Scientist: The target is an NlpC/P60 family protein from Gammaproteobacteria, possibly a single domain of it.

Target sequence: MRDKILSEFAQWEGVKYKLGGTSKKGIDCSSLMQEIYHGAFADTLNERLPRTTARQISHGVSAPRADLRPGDLVFFRMTPAERHVGVYIGDSEFIHASTSQGVKISSLQNDYWVKRYTTARRVIV

Starting minibinder: SLSEEEKREARRLAKAWDDYLDRYGDSDGLYAGDEEYERMERVYESLKANNKEMYRYILKLAQ

Folding the sequences together gives this model.
């Protein structure tokens, strides 16, 4: 699971963030999750993840923070008006489209991310 | 482009949200009914709708 996710990440690494973006010219956080899941899990999943973070946050089943597993979607509240999503890859790390740095790996041990963390969803059981 | 005044206000709003999270960050995102949160939410929703450049600047400040 982790290796398939990282293989897809390598194709997207460094792509700029663009709200509403769906391509290598710019991608947003939830569309990146759609692309990673499609590339990594097409043989297991029959449908794409929902397009928006608001729909992704209720997709699959709840995953406890203490039991995060590679493939779990992790959610953050960036502002009172803005959600953000990434995919957990183990070792307290997640892949996401950073608004300032593009597609990258970040850490749940980083104070910025840990205090914004809200919930996680497990899609592949 | 943003004025220096707009940049200062963006930093103030980002700091206020960060300070709020330092006080309440383990709420699992359950801020409903909190007046301070709801005031901030209204400000951010207005920026998101009416001043996208400033809103995007705020989103970039801490990443």
């Amino acid at each position: 699971m982790r290796d398939k996710i990282l293989s897809e990440f390598a194709q997207w690494e460094g792509v700029k963030y663009k709200l509403g973006g769906t391509s290598k010219k710019g991608i947003d956080c939830s569309s990146l999750m759609q692309e990673i899941y499609h590339g990594a899990f097409a043989d297991t999943l029959n449908e794409r993840l929902p397009r928006t973070t608001a729909r992704q946050i209720s997709h699959g089943v709840s995953a406890p923070r203490a039991d995060l597993r590679p493939g779990d979607l992790v959610f953050f509240r960036m502002t009172p008006a803005e959600r953000h999503v990434g995919v957990y890859i183990g070792d307290s790390e997640f892949i996401h489209a950073s608004t300032s740095q593009g597609v990258k790996i970040s850490s749940l041990q980083n104070d910025y991310w840990v205090k914004r963390y809200t919930t996680a969803r497990r899609v592949i059981v | 482009s943003l004025s220096e005044e707009e940049k200062r206000e963006a930093r103030r709003l980002a700091k206020a949200w960060d300070d709020y999270l330092d006080r309440y960050g383990d709420s699992d995102g359950l801020y409903a009914g909190d007046e301070e949160y709801e005031r901030m939410e209204r400000v951010y929703e207005s920026l998101k709708a009416n001043n996208k450049e400033m809103y995007r600047y705020i989103l970039k400040l801490a990443q």

Where is the site?

Colleague: It spans three target stretches: Arg77 to Glu82, Ser98 to Gln101, and a mostly helical patch from Tyr112 to Thr118. All the structures and binding effects we discuss are computed, not measured.

Scientist: With the starting binder as the baseline, what does Gln63→Thr do at its C-terminus?

Colleague: It is predicted to be neutral. Gln63 hydrogen-bonds along target Ser98 to Gln101 and rests against Met78, Tyr112 and Trp113, whereas threonine only grazes the area. The contacts don't explain why that loss is tolerated.

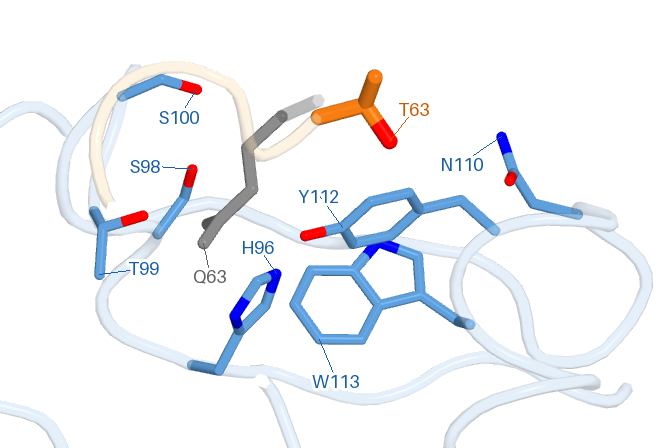
Gln63→Thr, with the old side chain gray, the new one orange, and target residues including Ser98, Thr99 and Trp113 blue. Here and below, any dashes link polar atoms that lie close in one sampled model; a bond that most other predictions lack is treated as absent in the text.

Scientist: And Lys60→Glu, in helix 3?

Colleague: Affinity is expected to stay about the same. Both side chains lie against target Ser100, and glutamate also reaches Thr99. These partners are uncharged, which may be why either charge fits.

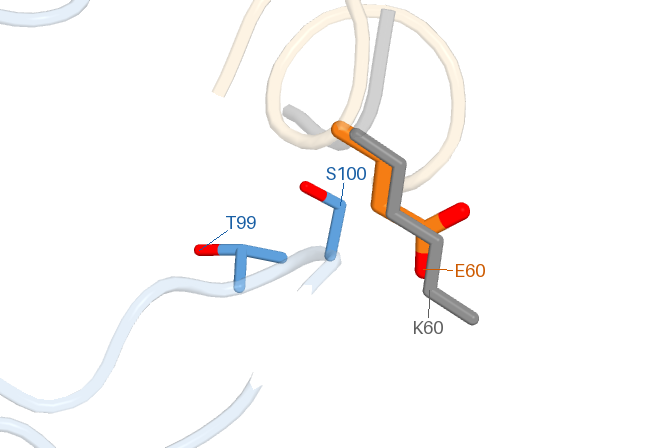
Lys60→Glu beside target Thr99 and Ser100.

Scientist: What about Tyr44→Thr, in helix 2?

Colleague: That is expected to hurt. Threonine still meets target Thr79 and Pro80 and adds Ala81, but probably covers the proline less well than an aromatic ring. Binder Tyr55 and Lys60 also lose packing against target Thr79 and Ser100, respectively.

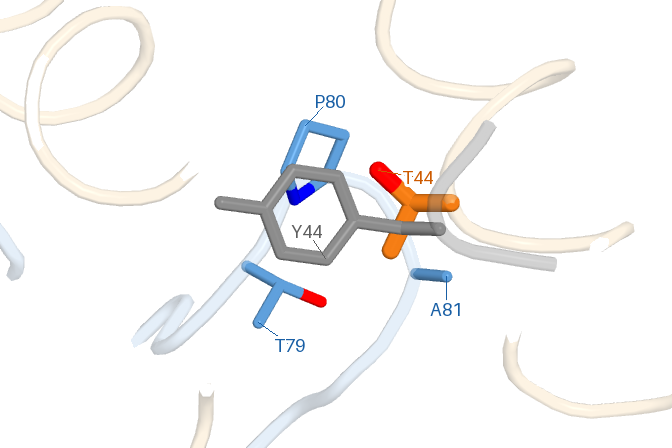
Tyr44→Thr with target Thr79, Pro80 and Ala81.

Scientist: Next door, Glu45→Leu?

Colleague: The prediction is neutral. Either residue touches target Ala81, so a more hydrophobic side chain seems to add little there.

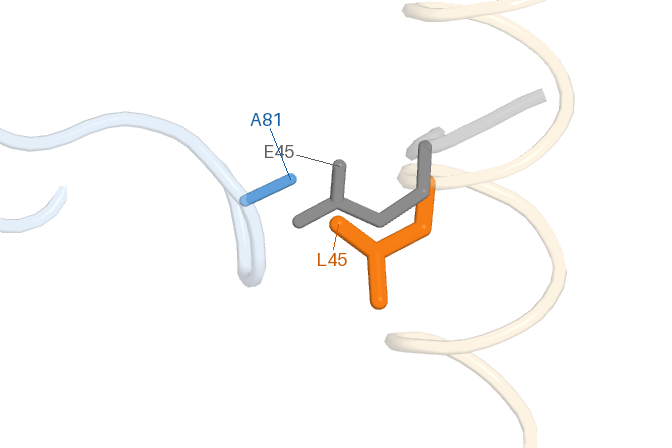
Glu45→Leu beside target Ala81.

Scientist: How does Asp18→Asn fare, in helix 1?

Colleague: It is expected to leave affinity much as it is. Salt bridges to target Lys115 and Arg116 give way to a hydrogen bond with Arg116, suggesting that a small polar group can stand in for the charge.

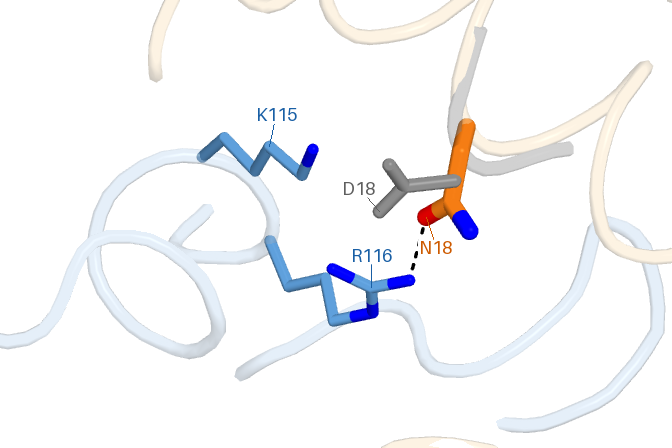
Asp18→Asn with target Lys115 and Arg116.

Scientist: And Ala62→Gly, in the tail?

Colleague: This design is expected to be a stronger binder, and it becomes the baseline. Contact with target Tyr112 fades at this position, while binder Gln63 gains a hydrogen bond to target Ser100 and gives up Met78 and the Thr99 backbone. Glycine's flexibility may let the tail settle more comfortably.

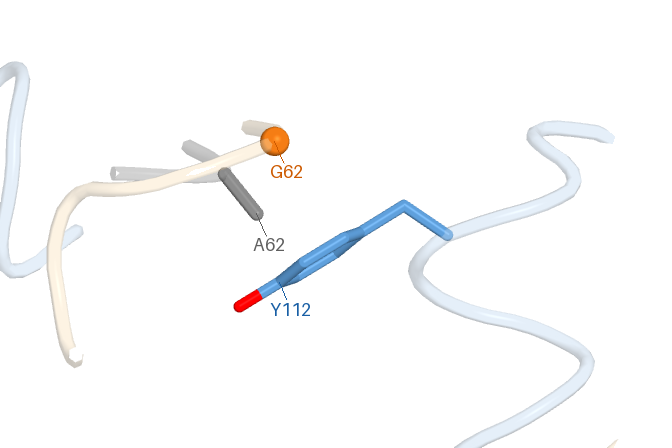
Ala62→Gly beside target Tyr112.

Scientist: What of Trp17→Thr + Asp18→Trp + Leu59→Asn, across helices 1 and 3?

Colleague: They are predicted to be strongly deleterious, and the binder cannot be placed reliably. In the baseline, Trp17 covers target Arg77 to Pro80, Asp18 pairs with target Lys115 and Arg116, and Leu59 leans on target Glu82. All three change together, so none can be singled out.

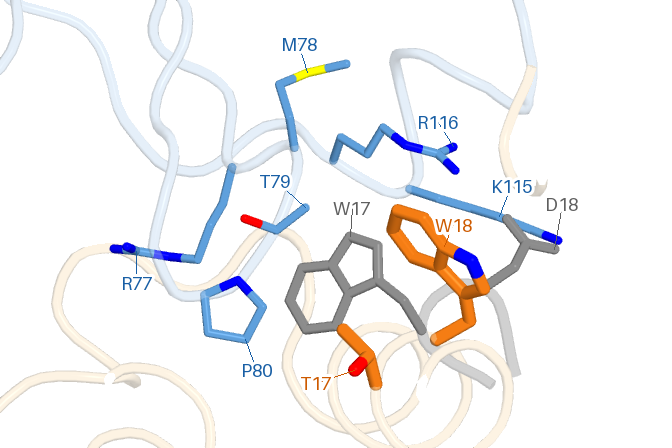
Trp17→Thr + Asp18→Trp with target Arg77 to Pro80, Lys115 and Arg116.

Scientist: What does Tyr44→Phe do?

Colleague: It is predicted to be neutral. The ring stays against target Thr79 and Pro80, though binder Tyr37 loses its hydrogen bond to that proline's backbone. Taken with the threonine design, this suggests that the ring matters more than the hydroxyl.

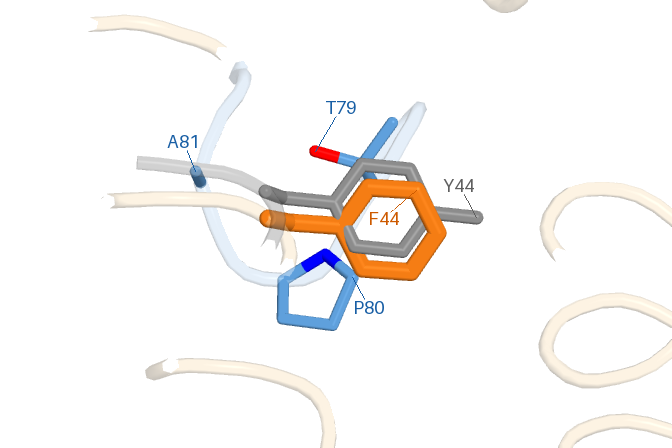
Tyr44→Phe with target Thr79, Pro80 and Ala81.

Scientist: And Glu41→Asp + Lys48→Leu + Gln63→Lys, in helix 2 and the tail?

Colleague: A much weaker binder is expected. Position 41 still meets target Pro80, but Leu48 loses both the salt bridge to target Glu82 and the hydrogen bond to the Ala81 backbone. Binder Lys63 trades hydrogen bonds with target Ser98, Thr99 and Ser100 for one from its backbone to Tyr112. Either set of polar losses could contribute.

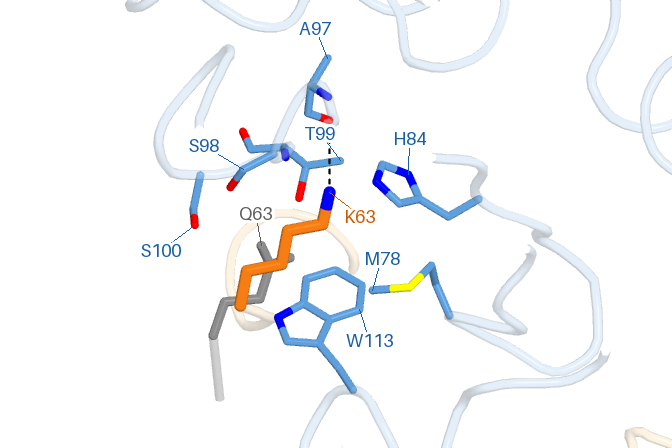
Gln63→Lys among target residues including Ser98, Thr99, Ser100 and Trp113.

Scientist: How about Ser1→Gly + Asp28→Glu + Glu45→Lys?

Colleague: No real change in affinity is predicted. Binder position 1 has no lasting contact, loop position 28 skims target Thr118 either way, and Lys45 eases away from target Ala81. All three appear peripheral.

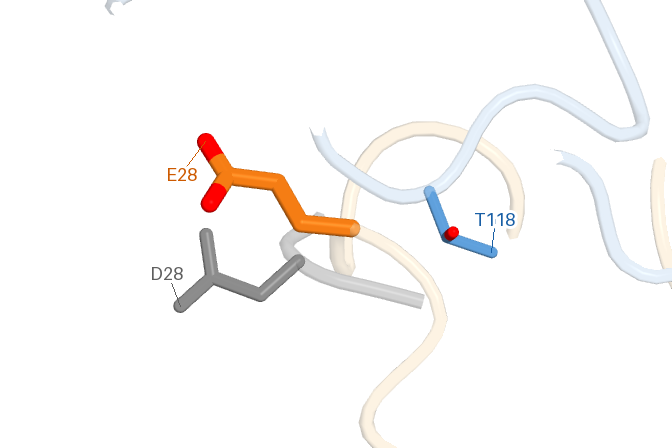
Asp28→Glu near target Thr118.

Scientist: Then Tyr31→Ser + Met40→Leu + Gly62→Met?

Colleague: These are expected to reduce affinity sharply. Loop position 31 has no stable partner before or after, and position 40 still just brushes target Pro80. The backbone of Met62 bonds to target Tyr112, but binder Tyr37 and Leu59 lose hydrogen bonds to target Pro80 and Thr99, and binder Tyr55 loses packing against target Glu82. A bulkier tail might shift the binder, though that mutation isn't isolated.

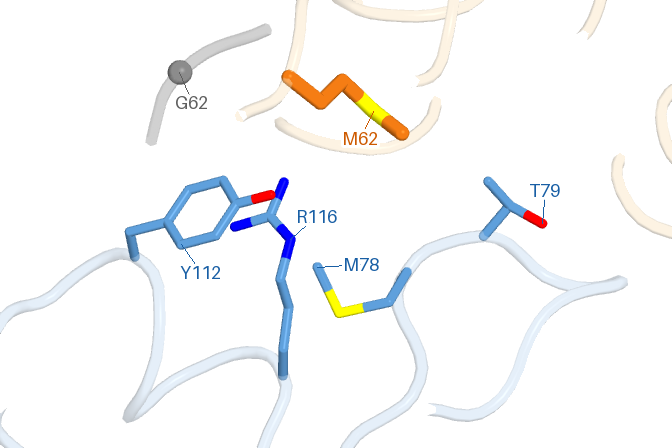
Gly62→Met with target Met78, Thr79, Tyr112 and Arg116.

Scientist: What about Trp17→Tyr + Leu21→Val + Tyr37→Ile, in helices 1 and 2?

Colleague: The design is expected to be a weaker binder. Tyr17 still covers target Arg77 to Pro80, but the shorter Val21 no longer reaches target Arg116, and Ile37 lacks the hydrogen bonds to target Arg77 and the Pro80 backbone. New salt bridges, from binder Asp26 and Glu41 to target Arg65 and Arg77, apparently don't compensate.

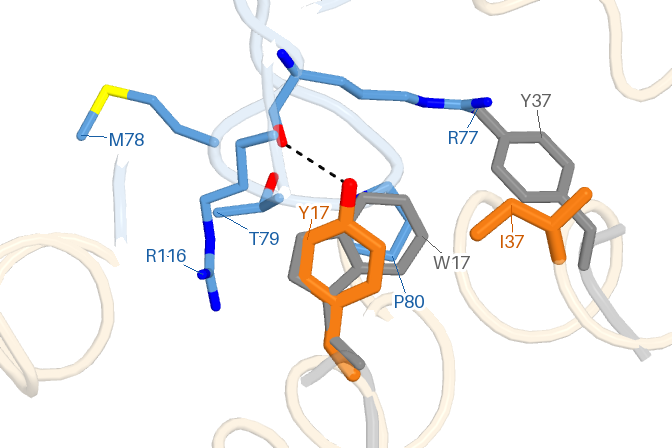
Trp17→Tyr + Tyr37→Ile with target Arg77 to Pro80 and Arg116.

Scientist: And Asp18→Trp + Tyr44→Leu + Leu59→Ile?

Colleague: That combination is expected to hurt badly, and it yields no dependable model of the complex. It puts bulk where an acid meets target Lys115 and Arg116, removes the ring over target Pro80, and changes the branching beside target Glu82. Their separate costs are unknown.

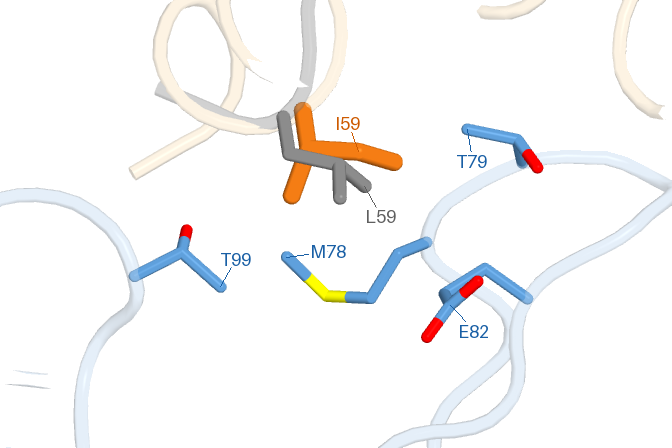
Leu59→Ile, laid onto the baseline's pose, with target Met78, Thr79, Glu82 and Thr99.

Scientist: How does Asp18→Met + Glu41→His + Lys60→Ser fare?

Colleague: It is predicted to be highly deleterious. Met18 touches target Arg116 but cannot form salt bridges, His41 stays on target Pro80, and Ser60 scarcely reaches target Ser100. Binder Lys48 also loses its bridge to target Glu82. The lost charge pairing may outweigh new hydrogen bonds to target Tyr112.

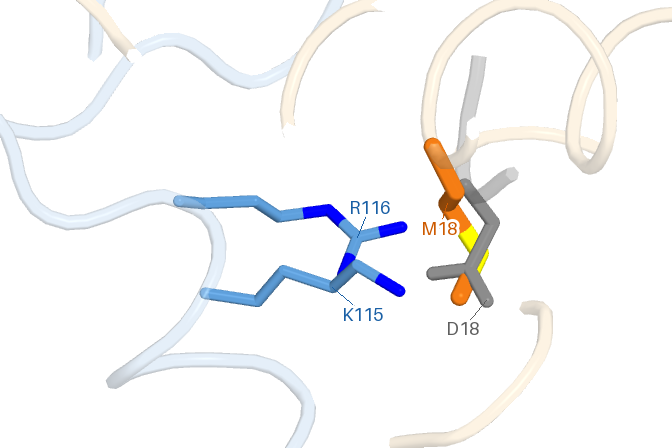
Asp18→Met with target Lys115 and Arg116.

Scientist: And Met40→Leu + Tyr44→Phe + Glu45→Lys, all in helix 2?

Colleague: Together they are expected to enhance affinity, and they join Gly62 in the baseline. Leu40 skims target Pro80 as methionine does, Phe44 keeps the ring on target Thr79 and Pro80, and Lys45 loosens contact with target Ala81. These contacts don't explain the gain. Phe44 and Lys45 each appear in neutral designs, so the credit stays with the combination.

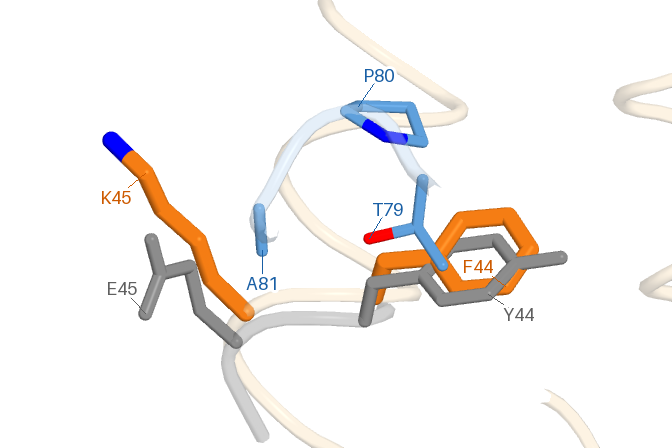
Tyr44→Phe + Glu45→Lys with target Thr79, Pro80 and Ala81.

Scientist: What does Asp26→Thr do, in the loop after helix 1?

Colleague: It is expected neither to help nor to hurt. Aspartate has no persistent partner, and threonine only grazes target Lys115 to Thr118. Added contacts from binder Lys60 and Gln63 around target Thr99 and Met78 bring no evident benefit.

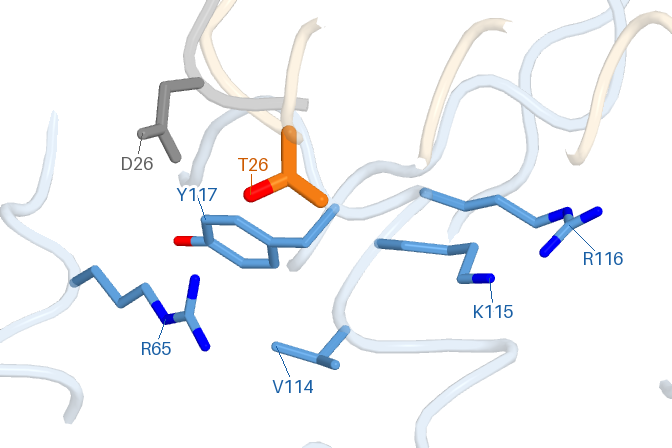
Asp26→Thr, with the old binder laid onto the new pose, near target Arg65 and Val114 to Tyr117.

Scientist: And Asp18→Pro + Val43→Ile + Arg56→Gln, one in each helix?

Colleague: A far weaker binder is expected, with no trustworthy placement. Val43 and Arg56 make no sustained target contact in the baseline. Proline removes the acid facing target Lys115 and Arg116 and may distort helix 1, making it a plausible but unproven cause.

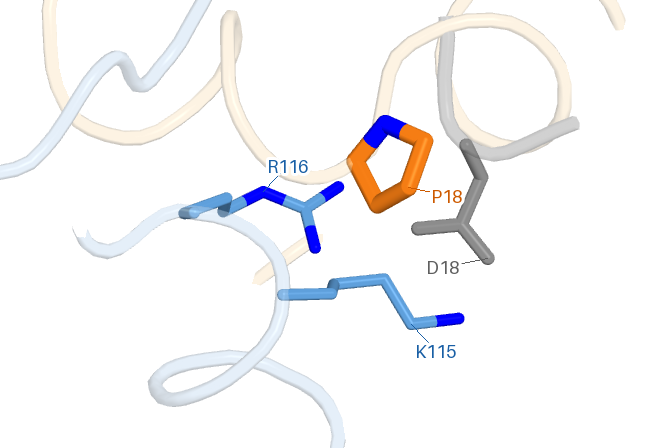
Asp18→Pro, laid onto the baseline's pose, with target Lys115 and Arg116.

Scientist: Which design comes out best overall?

Colleague: The one carrying Met40→Leu + Tyr44→Phe + Glu45→Lys + Ala62→Gly. It is expected to be a much stronger binder than the start, and its interface is modelled with confidence.

Final sequence: SLSEEEKREARRLAKAWDDYLDRYGDSDGLYAGDEEYERLERVFKSLKANNKEMYRYILKLGQ

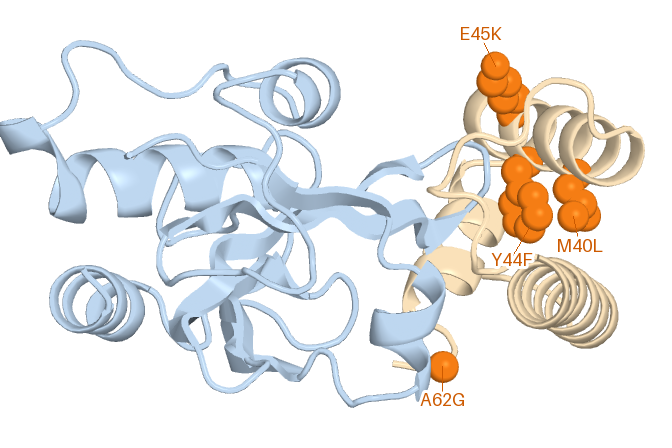
The final complex, with the target pale blue, the binder pale orange, and side chains that differ from the start as orange spheres.

Scientist: So what does this target want from a binder?

Colleague: The predictions favor aromatic cover over target Arg77 to Pro80, from binder Trp17, a hydrogen-bonding Tyr37, and phenylalanine or tyrosine at 44. Target Lys115 and Arg116 suit aspartate or asparagine at binder position 18, supported by Leu21 and Asp22. Target Glu82 takes a salt bridge from binder Lys48, a hydrogen bond from Tyr55 and packing from Leu59. In the tail, glycine is favored at 62, while Gln63 bonds to target Ser98 and Thr99, although threonine is tolerated there in the starting design. Binder positions 45 and 60 accept either charge.

The predictions argue against shrinking the ring at 44 to threonine. They also disfavor bulk or proline at 18, a large residue at 62, and stripping the polar groups from 37 or 48, though those warnings rest on combined mutations.